Q: The target is a Roadblock/LAMTOR2 domain-containing protein from Bryopsida, possibly just one domain of it: MGDVEKALRRILNQKDIIGLLLIDQDGNILRNTIPVEHAEKYTTEIPALIIMVRSAVREIECKEDLTMMRIRSRKHEMMIVVDEKFTLMVLQEYPGFWIEPPPLPPTPQRDSDDDYDNDDE

The starting design is a 69-residue minibinder: MSKKEKIKEIKEDIKEIVKEAKGSKNSDEVELLMIIFRLLIMLVMFLLEDEEDLKEFFEFVREEMKELQ

This is the structural model for those sequences.
Amino acid sequence: MGDVEKALRRILNQKDIIGLLLIDQDGNILRNTIPVEHAEKYTTEIPALIIMVRSAVREIECKEDLTMMRIRSRKHEMMIVVDEKFTLMVLQEYPGFWIEPPPLPPTPQRDSDDDYDNDDE
Amino acid sequence: MSKKEKIKEIKEDIKEIVKEAKGSKNSDEVELLMIIFRLLIMLVMFLLEDEEDLKEFFEFVREEMKELQ
């Protein structure tokens, strides 16, 4: 496993790479260079996204399977390579850097979990 | 760093990963190295816009794949 660690460090040495996250099929983090707060969000959201995308790929063509995907957001690009046992996510940025999305303020009017009387007809 | 310098550096990284995968007897290690290999290919493909450069890069990848048998 020392060779894998060296290979991951080679990725991190690229100037545009801001971090990586390596997860096994059970969601355990094998390697993380992302701040813990953000990594927890990625470990929750990315496996769920992969399941949805893999399902879509298979619904379109039943003999196909998802192998990789590339996602571009406002400030960075996410590269995700998937396999049976492992998922590797790498974050890449353009000039001007941050990876923490600002928290959105709560929307009390849309919190339907607290719905009570709604009789305005 | 120019796109050519970055691509040259990534190609050297690809060669090292192929060499490490050839020498590994651990199937999980080989699988992880091949995942990293695929990620590096994606990085180069994103940098290359010219069809001729892409063909040349894929020939390089094909030669490296032969060394994996």

Where does it sit?

A: Binder helix 2 lies across a hydrophobic patch formed by the target's N-terminal helix and strand residues including Met79, Val81 and Leu88, with charged residues at the rim. Binder helix 1 rests against that same target helix. All structures here are predicted, and changes in binding are judged by a computed score, without laboratory measurement. Each design is compared with the reference, the best so far.

Q: What do p.Lys6Glu, p.Glu31Ala and p.Leu32Tyr do together? Binder Lys6 pairs with target Asp16, Glu31 lies against target Asp83, Lys85 and Phe86, and Leu32 touches target Val4, Leu22 and Phe86.

A: The design ranks far lower. It cannot be placed reliably on the target. Tyrosine may be too bulky at position 32, though any of the replacements could contribute.

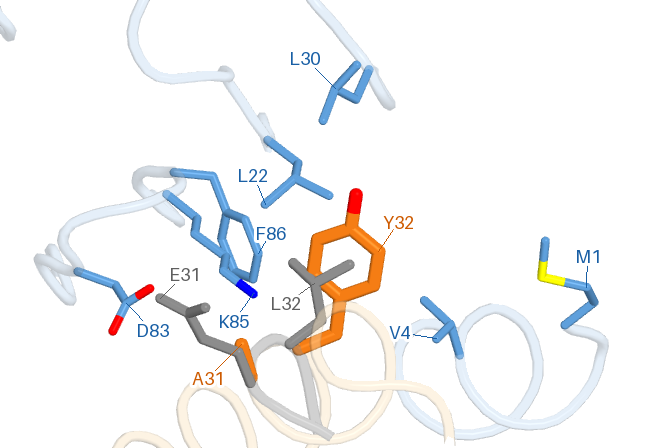
Replacements p.Leu32Tyr and p.Glu31Ala near target Val4, Leu22, Asp83 and Phe86, with old side chains gray, new ones orange and target residues blue. Dashes in these pictures mark polar contacts in a single prediction; the text follows the consensus of the predictions, so the two can differ.

Q: What about p.Ile35Glu with p.Leu39Met? Ile35 contacts target Val81, Asp83, Phe86 and Leu88, and Leu39 contacts target Ile11, Val81, Leu88 and Val90.

A: This is expected to be a much weaker binder. No dependable pose emerges. Burying glutamate among hydrophobic residues beside an aspartate is probably costly; methionine's share is unknown.

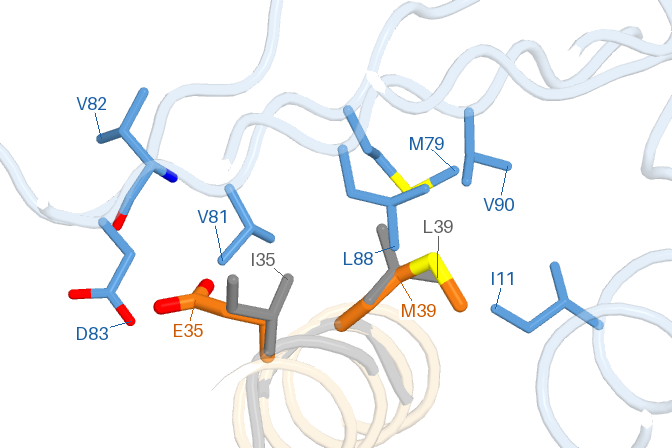
Replacements p.Leu39Met and p.Ile35Glu, overlaid on the earlier pose, near target Ile11, Val81, Asp83 and Leu88.

Q: And p.Glu9Pro, at a helix 1 position with no consistent target contact?

A: It ranks about level, so the starting design remains the reference. Proline makes no lasting contact either. It often disrupts helices, but seems tolerated here.

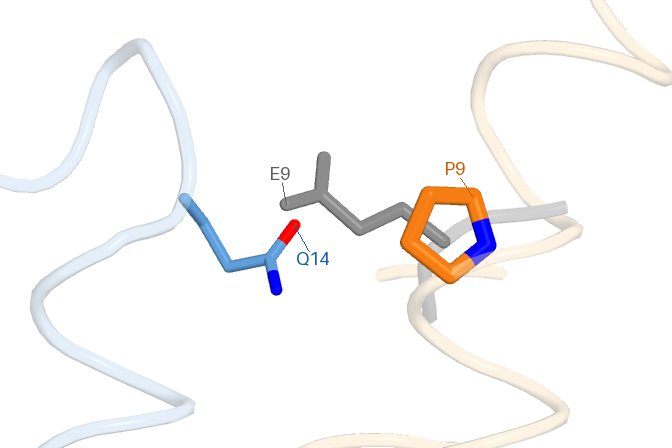
Replacement p.Glu9Pro with target Gln14.

Q: How does p.Glu9Met fare with p.Leu33Val? Of the old residues, only Leu33 rests on the target, at Asp3 and Val4.

A: By the score it is far inferior, and its placement is uncertain. Since position 9 tolerates even proline, suspicion falls on valine, which is shorter than leucine and less suited to helices.

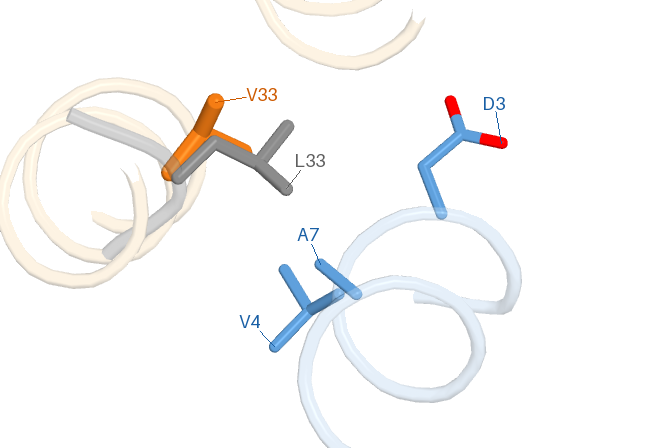
Replacement p.Leu33Val beside target Asp3, Val4 and Ala7.

Q: Binder Glu29 touches target Met1 and Val4 and hydrogen-bonds to the Met1 backbone, close to the like charge of Asp3. What does p.Glu29Arg do?

A: The design ranks lower. Arginine forms a salt bridge with target Asp3 but loses Met1, suggesting that holding the target's N-terminus matters more than the new charge pair.

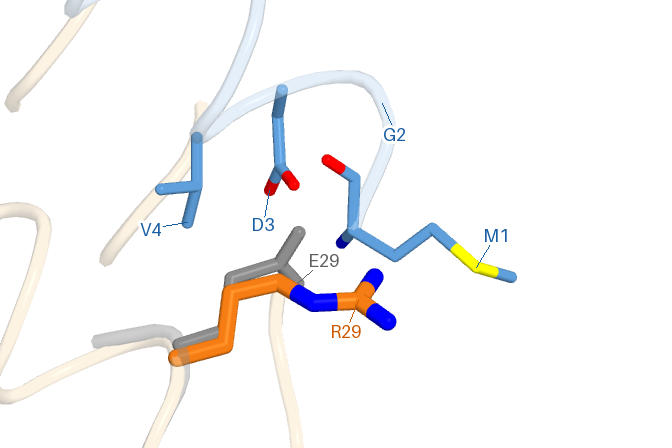
Replacement p.Glu29Arg beside target Met1, Asp3 and Val4.

Q: What of p.Glu16Met with p.Ile35Thr? Glu16 leans on target Arg10, and Ile35 on target Val81, Asp83, Phe86 and Leu88.

A: A weaker binder is expected. Met16 has no regular partner, while Thr35 keeps only target Val81 and Leu88. Binder Glu20 also loses its salt bridge to target Arg10. A hydroxyl may suit the hydrophobic patch poorly, but the replacements' effects cannot be separated.

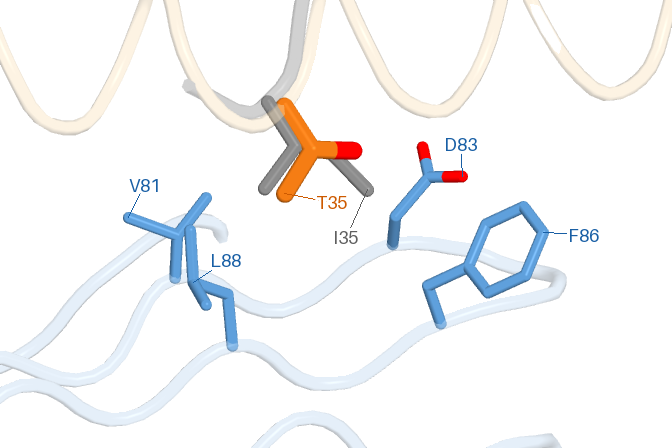
Replacement p.Ile35Thr among target Val81, Asp83, Phe86 and Leu88.

Q: And p.Glu31Arg with p.Leu32Ile? Glu31 sits by the negative target Asp83, and Leu32 against target Val4, Leu22 and Phe86.

A: This design is superior by the score and becomes the reference. Arg31 forms salt bridges with target Asp83 and Glu84, while Ile32 keeps leucine's partners. Turning repulsion into attraction is a plausible reason, although isoleucine may contribute.

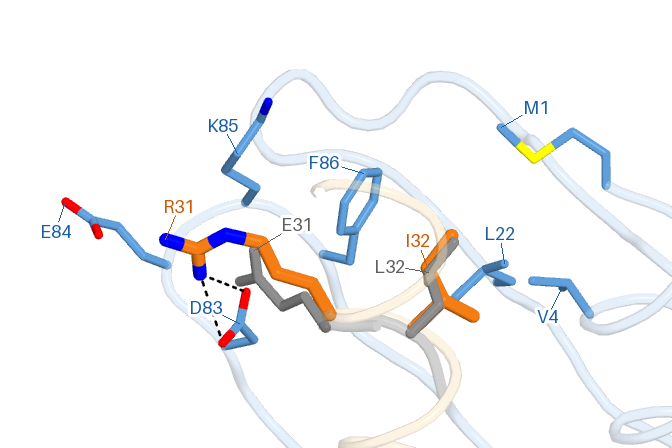
Replacements p.Glu31Arg and p.Leu32Ile near target Val4, Asp83, Glu84 and Phe86.

Q: What happens with p.Asp13Ile and p.Leu39Pro? Asp13 touches target Arg10 and hydrogen-bonds to Gln14; Leu39 now meets target Ile11, Met79, Val81, Leu88 and Val90.

A: The pair ranks far below the reference. Ile13 loses the hydrogen bond, and Pro39 loses target Ile11 and Met79. Binder Arg38 also lets go of the target Val82 backbone, so proline may be distorting helix 2 as well as filling less space.

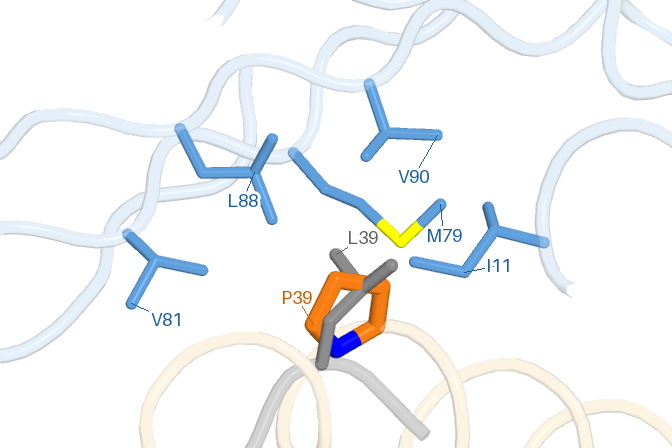
Replacement p.Leu39Pro facing target Ile11, Met79, Val81 and Leu88.

Q: Binder Leu40 only grazes target Ile11. How does p.Leu40Asn fare?

A: It is expected to bind more strongly and is carried forward. Asn40 brushes target Ile11 and Gln14. Elsewhere, binder Lys6 gains a salt bridge to target Asp16, and binder Phe46 reaches target Arg72. A polar residue may suit this edge, but its faint contacts explain little.

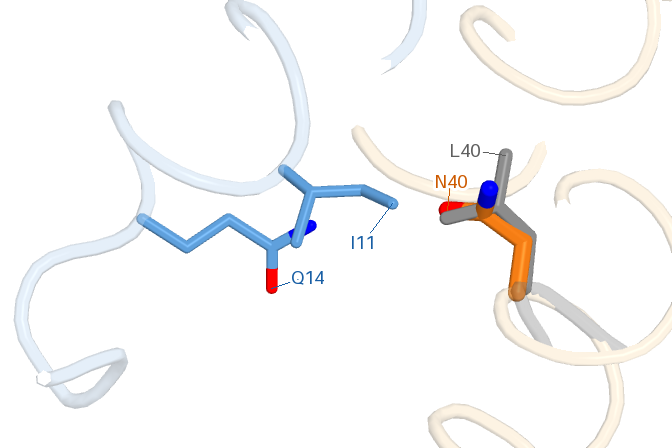
Replacement p.Leu40Asn beside target Ile11 and Gln14.

Q: What about p.Ile17Met, p.Leu33Gln and p.Leu39Ala? Ile17 skims target Ala7 and Arg10, Leu33 covers target Asp3 and Val4, and Leu39 sits in the hydrophobic patch.

A: The result is far inferior by the score. Met17 settles against target Ala7, but Gln33 and Ala39 hardly reach their partners, and binder Glu29 loses its bond to target Met1. Reduced hydrophobic packing along helix 2 is the likely cost.

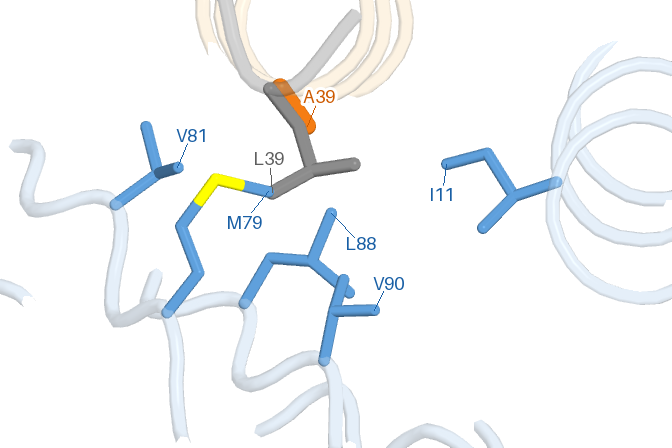
Replacement p.Leu39Ala facing target Ile11, Met79, Val81 and Leu88.

Q: Binder Phe46 lies on target Arg70 and Arg72. What does p.Phe46Tyr do?

A: The rank is essentially unchanged, and the reference stays. Tyrosine hydrogen-bonds to target Arg72 and Glu77 and touches Arg70 and Pro95. The new bonds may merely replace ones made with water.

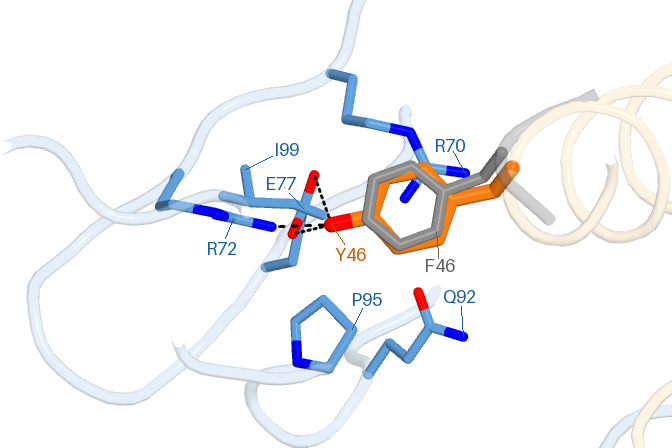
Replacement p.Phe46Tyr near target Arg70, Arg72, Glu77 and Pro95.

Q: And p.Lys6Gln with p.Leu43Ile? Binder Lys6 pairs with target Asp16, and Leu43 touches target Met79.

A: This ranks higher and becomes the reference. Gln6 trades the salt bridge for contact with target Lys15, Ile43 keeps target Met79, and binder Asn40 gains a hydrogen bond to target Gln14. The fit at this edge may improve, though neither replacement can be credited alone.

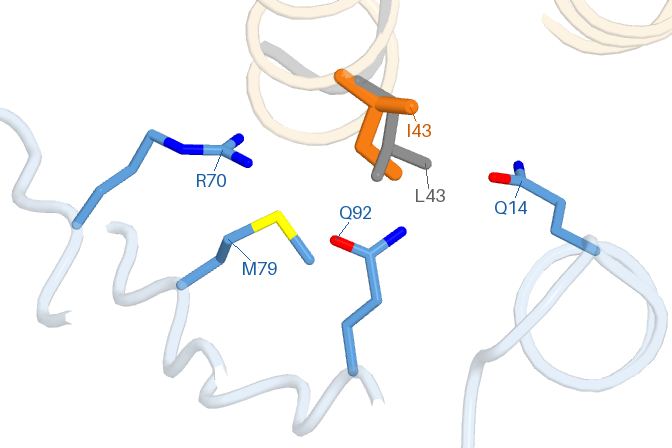
Replacement p.Leu43Ile near target Gln14, Arg70 and Met79.

Q: How about p.Arg31Ala with p.Leu39Ile? Arg31 bridges to target Asp83 and Glu84, while Leu39 contacts target Ile11, Val81, Leu88 and Val90.

A: Predicted binding is weaker. Ala31 retains only target Phe86, and Ile39 exchanges target Ile11 for Met79. Losing the salt bridges probably hurts, and the altered shape at 39 may too.

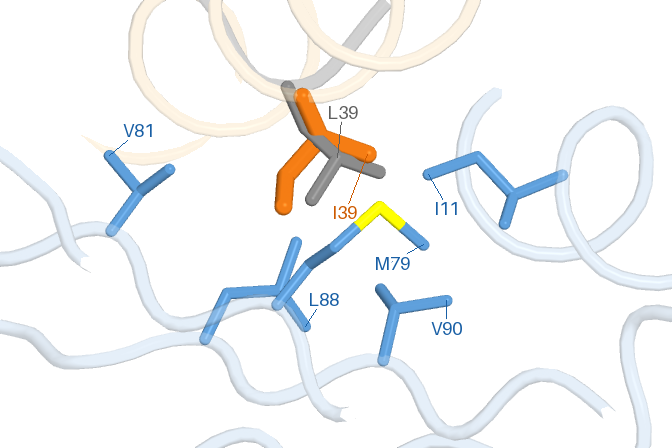
Replacement p.Leu39Ile among target Ile11, Met79, Val81 and Val90.

Q: What follows from p.Asp28Gly, p.Arg31Leu and p.Ile32Phe? Asp28 pairs with target Lys85, Arg31 with target Asp83 and Glu84, and Ile32 nestles against target Val4, Leu22 and Phe86.

A: The design ranks much lower, with no trustworthy placement. Charge partners for the target loop are removed, glycine may loosen the helix, and an aromatic ring again may crowd position 32.

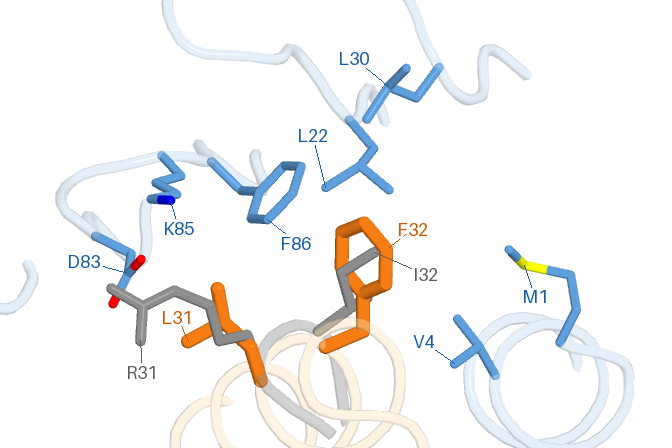
Replacements p.Ile32Phe and p.Arg31Leu near target Val4, Leu22, Asp83 and Phe86.

Q: And p.Ile36Val with p.Phe46Tyr? Ile36 meets target Ala7, Leu8 and Ile11, and Phe46 meets target Arg70 and Arg72.

A: By the score it is comparable, so neither is kept. Val36 loses target Leu8, while Tyr46 hydrogen-bonds to target Arg72. A slightly smaller hydrophobic residue appears adequate at 36.

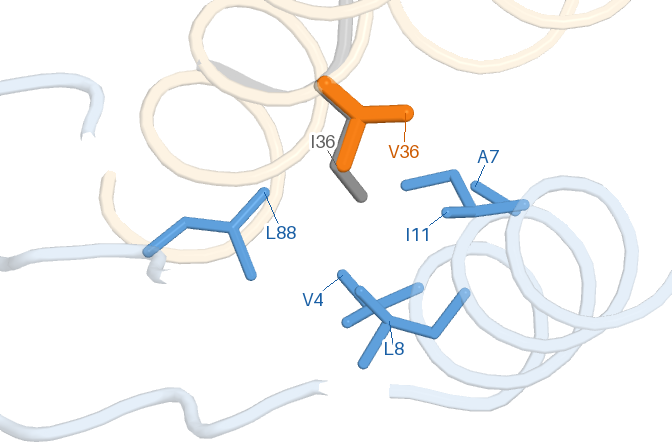
Replacement p.Ile36Val beside target Ala7, Leu8 and Ile11.

Q: What do p.Ile17Thr, p.Ile35Val and p.Phe46Gly do? Ile17 grazes target Ala7 and Arg10, Ile35 touches target Val81, Asp83, Phe86 and Leu88, and Phe46 covers target Arg70 and Arg72.

A: Together they are superior by the score and form the new reference. Thr17 hydrogen-bonds to target Arg10, Val35 gives up only target Phe86, and Gly46 scarcely reaches target Arg70. The new bond may help, and valine keeps position 35 nonpolar, but with so much packing lost the contacts explain the gain only partly.

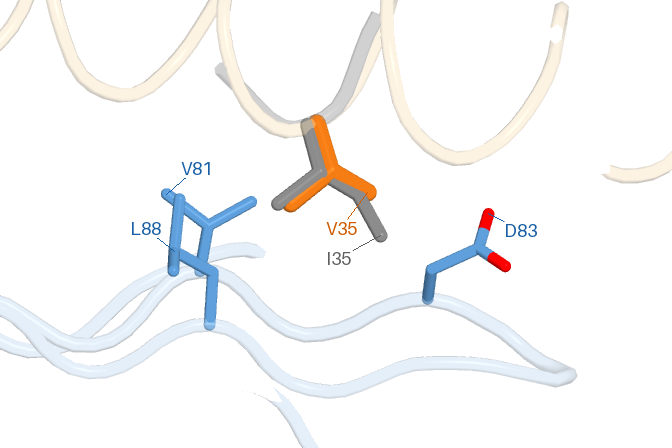
Replacement p.Ile35Val near target Val81, Asp83 and Leu88, with the old binder overlaid on the new pose.

Q: Binder Met42 lies against target Met68, Arg70 and Met79, with a backbone hydrogen bond to Arg70. How does p.Met42Leu fare?

A: Similar binding is expected, and methionine stays. Leucine loses the packing against target Arg70 but preserves the hydrogen bond and the contacts with the target methionines, which apparently suffices.

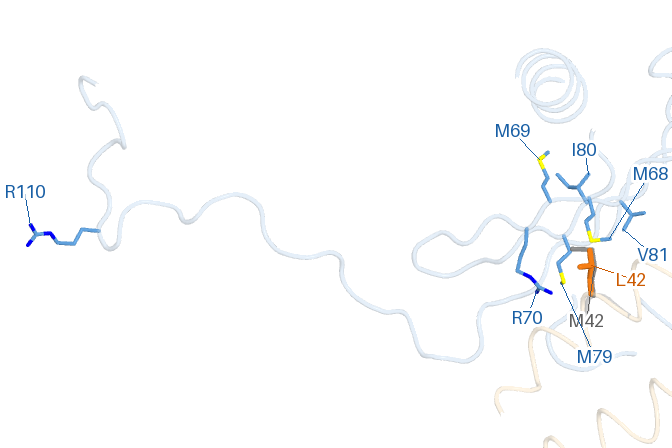
Replacement p.Met42Leu among target Met68, Arg70 and Met79.

Q: What about p.Glu29Asp with p.Leu54Ala? Glu29 holds the target Met1 backbone, while Leu54, in helix 3, has no persistent target contact.

A: The design ranks about the same and is not adopted. Asp29 keeps the hydrogen bond and also touches target Val4; Ala54 stays off the interface. Either acidic residue seems to serve at 29.

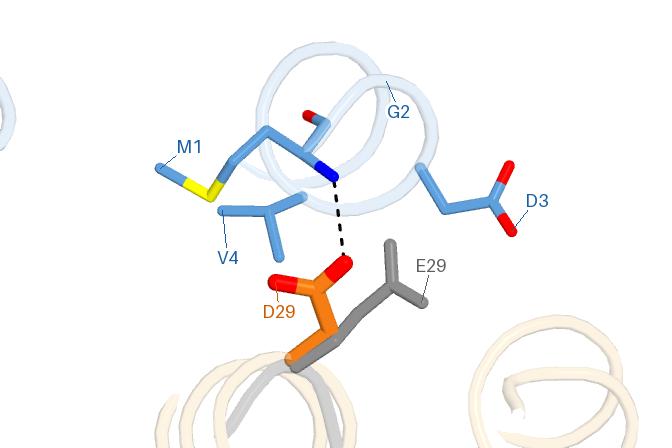
Replacement p.Glu29Asp beside target Met1, Asp3 and Val4.

Q: Which design is best overall?

A: The one carrying p.Lys6Gln, p.Ile17Thr, p.Glu31Arg, p.Leu32Ile, p.Ile35Val, p.Leu40Asn, p.Leu43Ile and p.Phe46Gly. It ranks far above the start, and its interface is predicted with confidence: MSKKEQIKEIKEDIKETVKEAKGSKNSDEVRILMVIFRLNIMIVMGLLEDEEDLKEFFEFVREEMKELQ

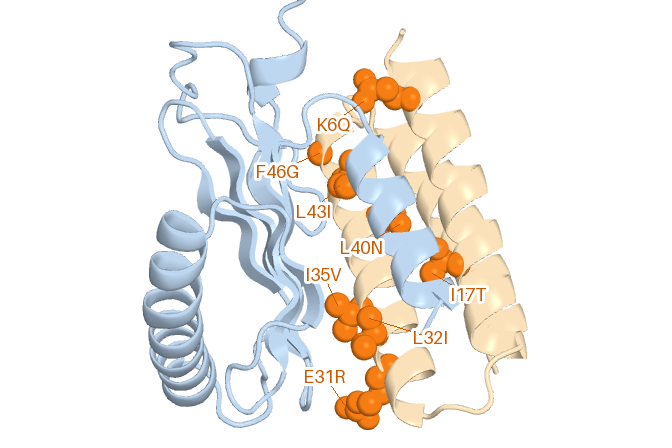
The whole final complex, with the target pale blue, the binder pale orange and side chains that differ from the start as orange spheres.

Q: What does this target want from a binder?

A: The predictions favor a helix with a nonpolar, nonaromatic face: isoleucine or leucine at binder positions 32 and 43, leucine at 33 and 39, valine or isoleucine at 35 and 36, and methionine or leucine at 42.

Around that face they favor matched polar partners: Asp28 for target Lys85, an acidic residue at 29 for the target Met1 backbone, and Arg31 for target Asp83 and Glu84. In the best design, binder Arg38 also holds the backbone of target Thr67 and Val82, Asn40 bonds to target Gln14, and Thr17 to target Arg10. An aromatic ring at 46 appears dispensable.

They disfavor arginine at binder position 29, as well as designs with an aromatic residue at 32, a polar or charged one at 35, or the loss of Arg31, Leu33 or Leu39. Apart from position 29, these warnings rest on combined replacements, so each residue's part remains an inference.